Designing a nanobody against a bacterial 5'-deoxynucleotidase

The target is a 5'-deoxynucleotidase from Bacteria candidate phyla.

Target sequence: MPDIDWEKIVKFVSEIYMLKRNRHEGFRLAGVEHPDSLADHITIAAQLAYIIGELEGLDGKTCATMVIFHDNGEVRTTDQHKVAARYIDKDKAEHQALTDQMDFLPPAIRTKIIDLYDQCENHSSPEGIVAKDADWLEAALQAKIYSEQGYQNLETWVQNVSQSLKTKSAKKLLAQIKVMDNFTTVWWKGLNISREEVYGK

Starting nanobody, numbered sequentially along the chain: QVQLVESGGGLVQAGDSLRLSCAASGRTDSIILMGWFRQAPGKERERVASIMVDDGQTDYADSVKGRFTISRDNAKRTLYLQMNTLKPEDTAVYYCAAVDETGDLYWGQGTQVTVSS

This is the structural model for those sequences.
């Protein structure tokens, strides 16, 4: 077993806390003043990746893990919205940032994370395709929540994602969401939550 | 690219049944979900029922469960809504909707259903 450089691992762990601070900047273009963090996005997207992966007959754990690491380059670059991306090579910067960040980790772990990242970003495996669909789908659903809160001009986010989805399960999920009332509240408006229904009075 | 035309609306009495139809034309092979919506005067449009085209899985609003049945005739490309035990609260314009594989949402022109006491 090669010796573990625990100081470098601590640096990696310290660095990834930036996911909780860095914002999902695309929503600022629609006027969302306090957009969700990258960590907020990743948490939901990873659950979607697991579910969609299993519905597609794939390894949902692998799909979720791809999503968990897919924004790690954005720790250093921040999330560059489409206007900012006109002035920088976003994809190259994010890949370089990820590669440099992975130098903090033991080589075997580094290799595995970079492989997961590349499969997601390049759509080079069935699991990578699922992971990317889940990433896009989460952004569309968050956009729908903001629209239901009163933010204008977010309908094109949902439509653009719909056109990009690859997997049957992600397409069916989004289609179902489009025909349901108010996505933000749909999970609880069918529950027995009146005082009488909860307490029997 | 997809056109939807509803029919079968009308005036009925409470307790009666009515069957709505929605004929789909155009690029219907790409449709993955269809549904019925309704809008009463002064109210927001609400989902009534939906059906997945490939496996027939259905979903219903709580207000119509057990009374309404959504179905589709694949050969005729026609969506149906069987409405039993109609109530005055069911009075609305009923709209057919479809979602295709690229996520486009299409609407019909609507058909009026009026349920008198």
């Amino acid at each position: 077993m090669p010796d573990i450089d625990w100081e470098k691992i601590v640096k990696f762990v310290s660095e990834i806390y930036m996911l909780k601070r860095n914002r999902h900047e695309g929503f600022r273009l629609a006027g969302v003043e306090h957009p969700d963090s990258l960590a907020d996005h990743i948490t939901i997207a990873a659950q979607l990746a697991y579910i969609i992966g299993e519905l597609e007959g794939l390894d949902g754990k692998t799909c979720a893990t791809m999503v968990i690491f897919h924004d790690n380059g954005e720790v250093r670059t921040t999330d560059q919205h489409k206007v900012a991306a006109r002035y920088i090579d976003k994809d190259k910067a994010e890949h370089q940032a990820l590669t440099d960040q992975m130098d903090f980790l033991p080589p075997a772990i580094r290799t595995k994370i970079i492989d997961l990242y590349d499969q997601c970003e390049n759509h080079s495996s069935p699991e990578g395709i699922v992971a990317k669909d889940a990433d896009w789908l989460e952004a569309a659903l968050q956009a729908k929540i903001y629209s239901e809160q009163g933010y204008q001009n977010l309908e094109t986010w949902v439509q653009n994602v719909s056109q990009s989805l690859k997997t049957k399960s992600a397409k069916k999920l989004l289609a179902q969401i489009k025909v349901m009332d108010n996505f933000t509240t749909v999970w609880w408006k069918g529950l027995n939550i009146s005082r009488e229904e909860v307490y029997g009075k | 690219q997809v056109q939807l035309v509803e029919s079968g609306g009308g005036l009925v009495q409470a307790g009666d049944s009515l069957r709505l139809s929605c004929a789909a034309s155009g690029r219907t092979d790409s449709i993955i979900l269809m549904g019925w919506f309704r809008q009463a005067p002064g109210k927001e449009r609400e989902r009534v029922a939906s059906i997945m085209v490939d496996d027939g899985q259905t979903d219903y609003a709580d207000s119509v469960k057990g009374r309404f049945t959504i179905s589709r005739d694949n050969a005729k490309r026609t969506l149906y809504l069987q409405m039993n035990t109609l109530k005055p609260e069911d009075t609305a314009v009923y709209y057919c909707a479809a979602v295709d594989e690229t996520g486009d949402l299409y609407w019909g022109q609507g058909t009026q259903v009026t349920v008198s006491s």

All structures and binding effects described here come from computation rather than measurement.

1. What does Leu33Val do in the nanobody's CDR1? The mutant scores about level with the starting design, which remains the current lead. Leucine rests against the target's Ala175, Gln176 and Val179, while the shorter valine reaches only Ala175 and Val179. Elsewhere in the binder, Val99 meets the target's Lys178 and Arg47 leaves its Val179. Either side chain appears able to cover this small nonpolar patch.

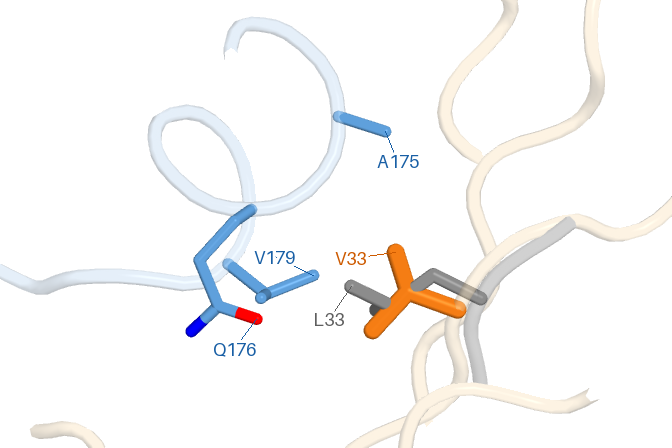
Leu33Val beside the target's Ala175, Gln176 and Val179, with the old side chain in gray, the new one in orange and target residues in blue. Throughout, dashed lines are the polar contacts of just the one model drawn; the text goes by what most predictions agree on, which may be fewer bonds.

2. How does Met52Ser, in CDR2, compare? It scores far below the current lead and is dropped. Methionine lies along the target's Lys172 and Gln176, and with serine the nanobody has no reliably predicted position on the target. A long, flexible side chain can cover the carbon stems of such polar residues, and serine is probably too short and polar to do so.

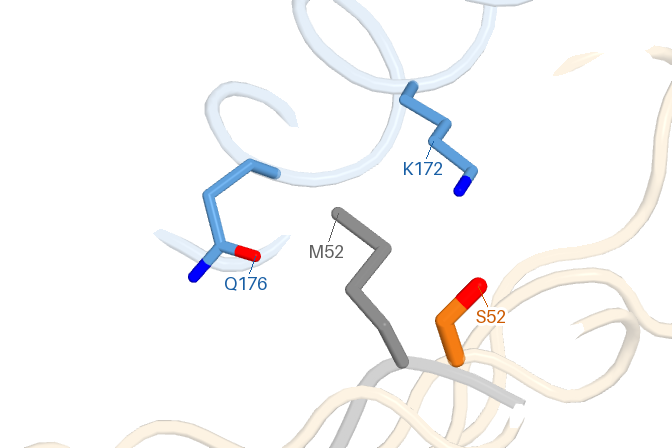
Met52Ser with the target's Lys172 and Gln176.

3. What follows from Val99Ala in CDR3? This mutant also scores far below the current lead, so valine stays. Val99 sits against the target's Ala175, and the alanine version yields no trustworthy model of the complex. Because the target's alanine is so small, the binder may have to supply the bulk that fills this space, though valine could also be supporting its own loop.

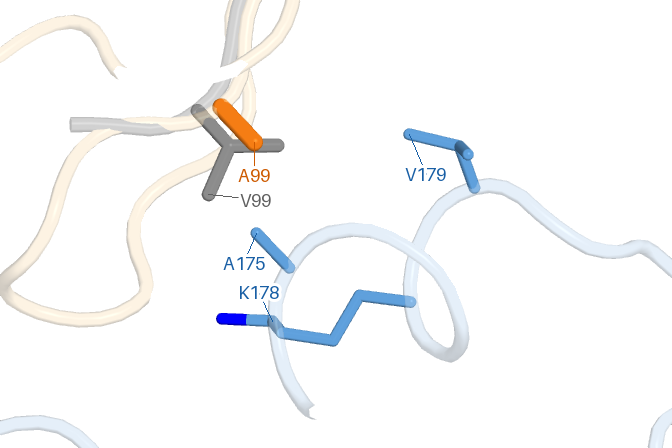
Val99Ala with the target's Ala175, Lys178 and Val179.

4. Where does Ser50Asn/Asp104Asn, pairing changes in CDR2 and CDR3, stand? It scores far above the current lead and takes its place. Asn50 keeps serine's hydrogen bond to the target's Gln176 and also reaches its Val179. Asn104 bonds to the target's Gln159 as aspartate did, but without a negative charge. Closer packing at 50 could help, as could a neutral group at 104, which is easier to withdraw from water. Neither change is tested alone, so the credit belongs to the pair.

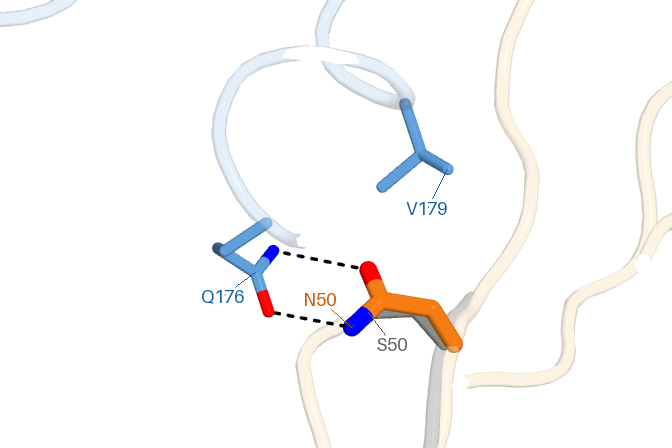
Ser50Asn with the target's Gln176 and Val179.

5. What is the effect of Gly103Pro in CDR3? The mutant scores roughly even with the current lead and is not kept. Glycine's backbone hydrogen bond to the target's Lys178 gives way to proline packing against Leu174. The binder's Ile32 and Asp54 settle against the target's Lys172, and its Val99 against Lys178. However, Asn50 leaves the target's Val179, and both Thr102 and Asn104 lose their bonds to its Gln159. The gains and losses seem to cancel.

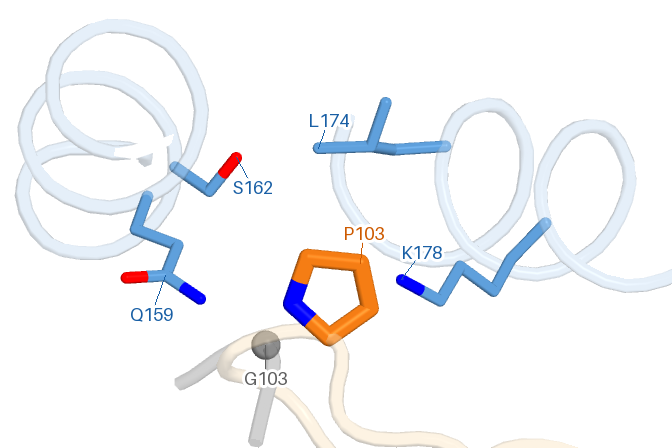
Gly103Pro with the target's Gln159, Ser162, Leu174 and Lys178.

6. How does Gly103Leu/Leu105Met, both in CDR3, fare? Scoring above the current lead, it becomes the new one. Leu103 gives up glycine's backbone bond to the target's Lys178 but fills space among Val158, Ser162, Leu174 and Ala175. Met105 lies against the target's Lys178, whereas leucine there had no lasting contact. The backbone of the binder's Thr102 also gains a hydrogen bond to the target's Ser162. A closer fit of the loop against this helical surface plausibly explains the gain, though the two changes cannot be separated.

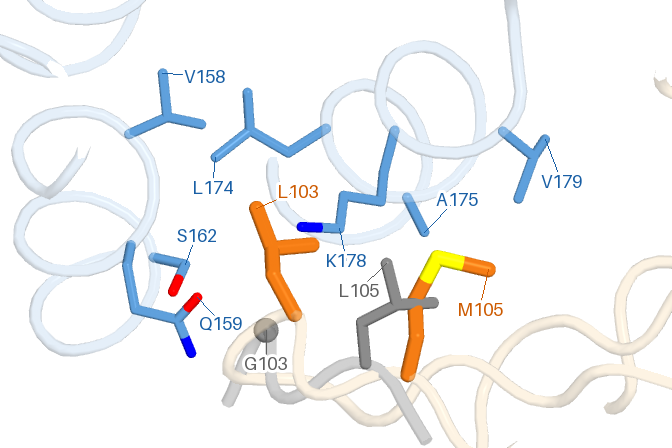
Gly103Leu/Leu105Met with target residues including Val158, Ser162, Leu174, Ala175 and Lys178.

7. What happens with Glu101Asp in CDR3? The mutant scores much the same as the current lead, and glutamate is retained. Glu101 forms a salt bridge with the target's Lys171, while the shorter aspartate only grazes that lysine and Ser162. The binder's Ile32 picks up contact with the target's Lys172. The salt bridge may be worth little, or the new packing may make up for it.

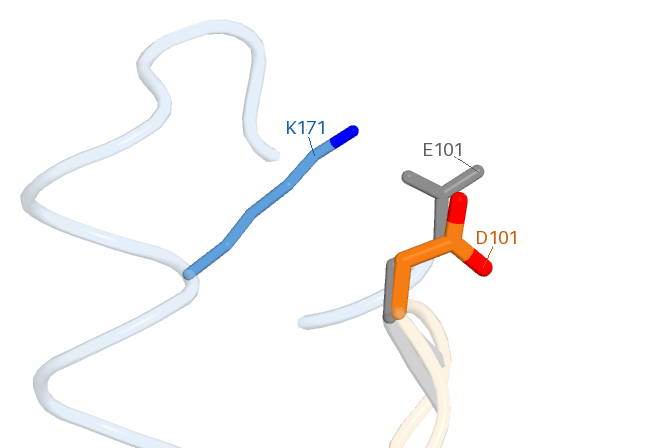
Glu101Asp with the target's Lys171.

8. And Asp59Thr/Met105Gln, in CDR2 and CDR3? It scores neither clearly above nor clearly below the current lead, so neither change is carried forward. Aspartate and threonine at 59 both just brush the target's Gln176, which the binder's Met52 now touches. Gln105 rests against the target's Lys178 as methionine did. This suggests that a long, flexible side chain can serve at 105 whether its tip is polar or not.

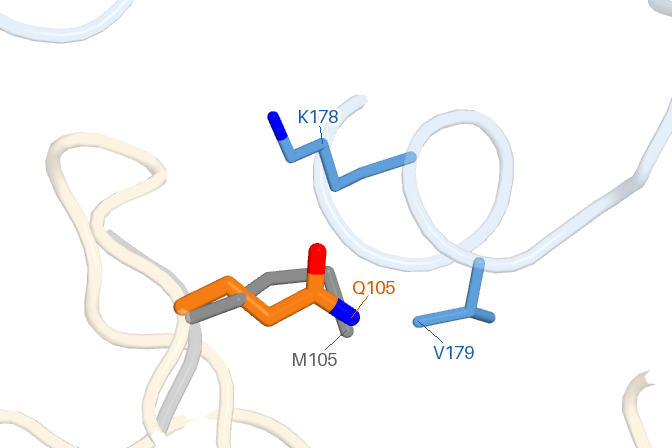
Met105Gln with the target's Lys178 and Val179.

9. What comes of Leu103Ile in CDR3? It scores on a par with the current lead, which stays as it is. Isoleucine keeps leucine's contacts with the target's Ser162, Leu174 and Ala175, and exchanges Val158 for Lys178. The two side chains have the same size and nonpolar character, and the site seems indifferent to where they branch.

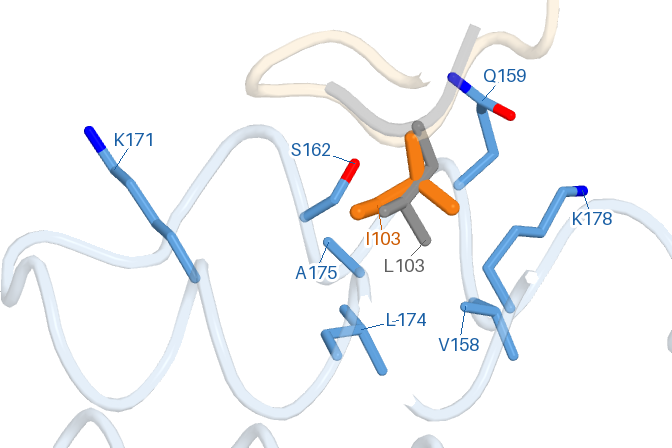
Leu103Ile with target residues including Val158, Ser162, Leu174, Ala175 and Lys178.

10. How does the design respond to Thr102His, next door in the loop? The mutant scores about equal to the current lead, and threonine remains. Both residues bond through their backbone to the target's Gln159 and Ser162, and both lean on its Gln163. Histidine adds a hydrogen bond to Gln163, while the binder's Ile32 and Met52 gain contact with the target's Lys172 and Gln176, respectively. The contacts do not explain why these additions bring no benefit, although the shared backbone bonds may be what matters most here.

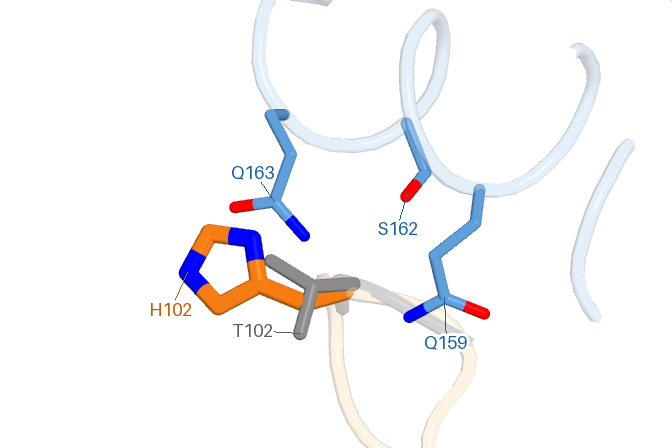
Thr102His with the target's Gln159, Ser162 and Gln163.

11. What does Asp54Phe/Asp55Gln do in CDR2? It scores far below the current lead and is set aside. Both aspartates form salt bridges with the target's Lys172, and Asp54 also packs against it. Phe54 finds no steady partner, and Gln55 only skims the lysine. Elsewhere, the binder's Met52 gains the target's Gln176, and Leu103 shifts from the target's Val158 to Lys178. Leaving Lys172 without a negative partner is the likeliest cause, though this mutant cannot show whether one aspartate would be enough.

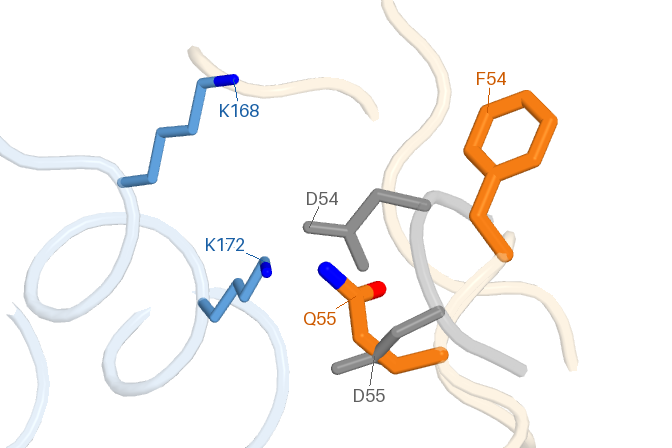
Asp54Phe/Asp55Gln with the target's Lys168 and Lys172.

12. Back in CDR3, how does Leu103Asn compare? This one scores above the current lead and replaces it. Asparagine loses leucine's contact with the target's Val158 and Ala175, but still fits against Ser162 and Leu174 and now against Lys178. Its side chain hydrogen-bonds to the backbone of the target's Leu174, and its own backbone regains the bond to Lys178 that glycine had. Asparagine seems to suit the site by combining packing with well-placed polar bonds, a combination that glycine, proline, leucine and isoleucine all lack.

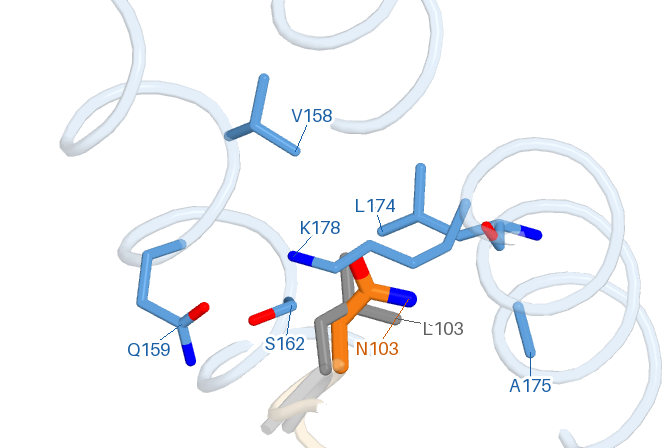
Leu103Asn with target residues including Val158, Ser162, Leu174, Ala175 and Lys178.

13. Where does Asp54Glu/Asn103Gln, which lengthens a side chain in both CDR2 and CDR3, land? It scores below the current lead and is not adopted. Glu54 keeps the salt bridge to the target's Lys172, packs against it and adds a bridge to Lys168. Gln103 retains asparagine's packing and its backbone bond to the target's Lys178, but its side chain bonds to the backbone of Lys171 and Ala175 instead of Leu174. The binder's Thr102 loses its bond to the target's Ser162. The longer amide may displace the loop, though a cost from Glu54 cannot be excluded.

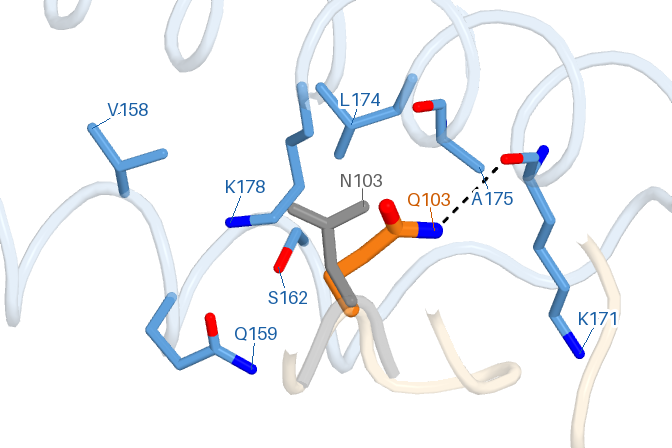
Asn103Gln with target residues including Ser162, Lys171, Leu174, Ala175 and Lys178.

14. What about Leu33Val/Asn103Gln, in CDR1 and CDR3? The mutant scores below the current lead, which is unchanged. Val33 covers the target's Ala175 and Val179 just as leucine does. Gln103 again bonds to the backbone of the target's Lys171 and Ala175, and it keeps its bond to Lys178 while no longer packing there. The binder's Thr102, Met105 and Arg47 lose their hold on the target's Ser162, Lys178 and Val179, respectively. In exchange, Ile32, Val99 and the backbone of Arg47 reach the target's Lys172, Lys178 and Asp181. Since Leu33Val made little difference in the starting design, glutamine is the likelier cause.

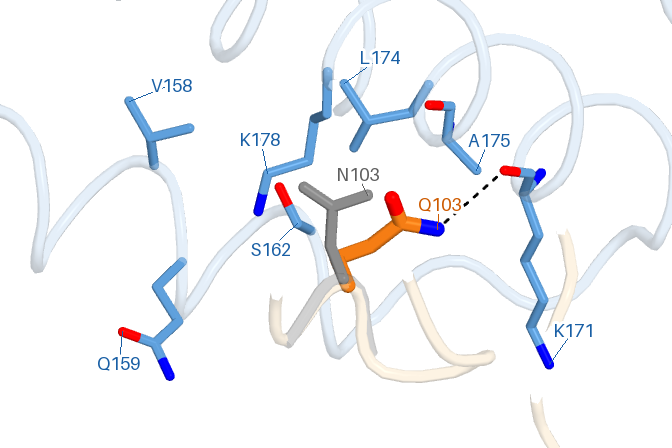
Asn103Gln with surrounding target residues, among them Ser162, Lys171, Leu174, Ala175 and Lys178.

15. How does Ile32Leu/Asn103Gln, also in CDR1 and CDR3, perform? It scores below the current lead and is not taken up. Isoleucine touches the target's Lys171 and Ala175, whereas leucine touches only Lys171. Gln103 makes the same switch of hydrogen bonds away from the target's Leu174, and the binder's Met105 comes off the target's Lys178. Leu32 may contribute, but every mutant carrying Gln103 falls short, which suggests that the length of the amide side chain matters.

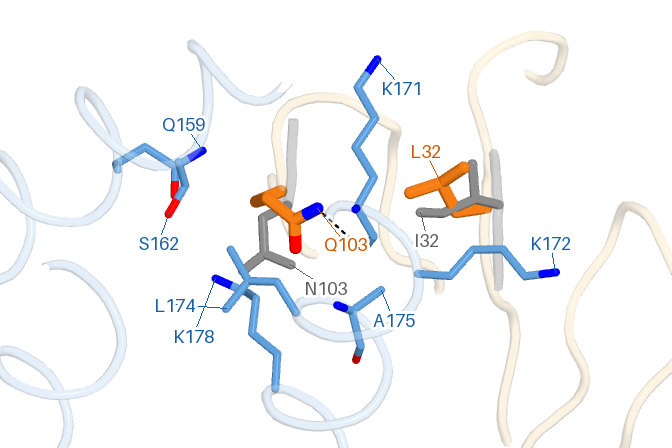
Ile32Leu/Asn103Gln with target residues including Lys171, Leu174, Ala175 and Lys178.

The best design overall is mutant 12, which carries Ser50Asn/Gly103Asn/Asp104Asn/Leu105Met. It scores far above the starting nanobody, and its interface is predicted with confidence.

Final sequence: QVQLVESGGGLVQAGDSLRLSCAASGRTDSIILMGWFRQAPGKERERVANIMVDDGQTDYADSVKGRFTISRDNAKRTLYLQMNTLKPEDTAVYYCAAVDETNNMYWGQGTQVTVSS

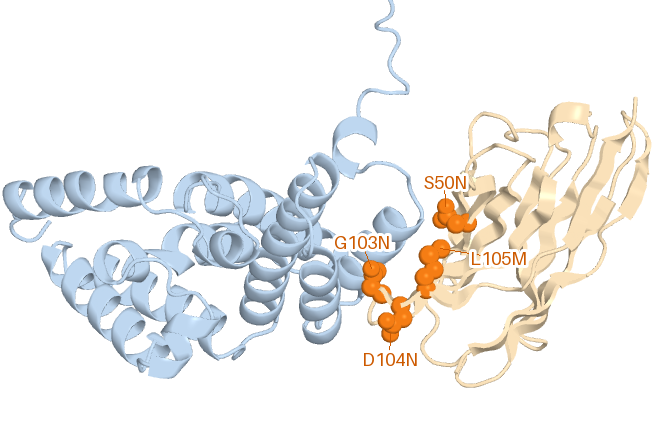
The whole final complex, with the target in pale blue, the binder in pale orange and side chains that differ from the start as orange spheres.

What does this target want from a binder? The predictions favor nonpolar cover for the target's Ala175 and Val179, supplied by the binder's Ile32, Leu33, Phe37 and Val99, with valine also tolerated at 33. At the target's Lys172, they favor the binder's long Met52 alongside negative charge at 54 and 55. Asparagines at binder positions 50 and 104, favored as a pair, provide neutral hydrogen-bonding partners for the target's Gln176 and Gln159.

In CDR3, the predictions favor asparagine at 103, which packs near the target's Ser162, Leu174 and Lys178 while bonding to the backbone of Leu174. The binder's backbone at 102 bonds to the target's Gln159 and Ser162, and a long side chain at 105 lies against its Lys178. There appears to be some freedom in the side chains at binder positions 59, 101, 102 and 105.

The changes to avoid, by these predictions, are shrinking the binder's Met52 or Val99, removing both acidic residues at 54 and 55, and probably lengthening Asn103 to glutamine. Extra hydrogen bonds or salt bridges do not by themselves ensure stronger predicted binding.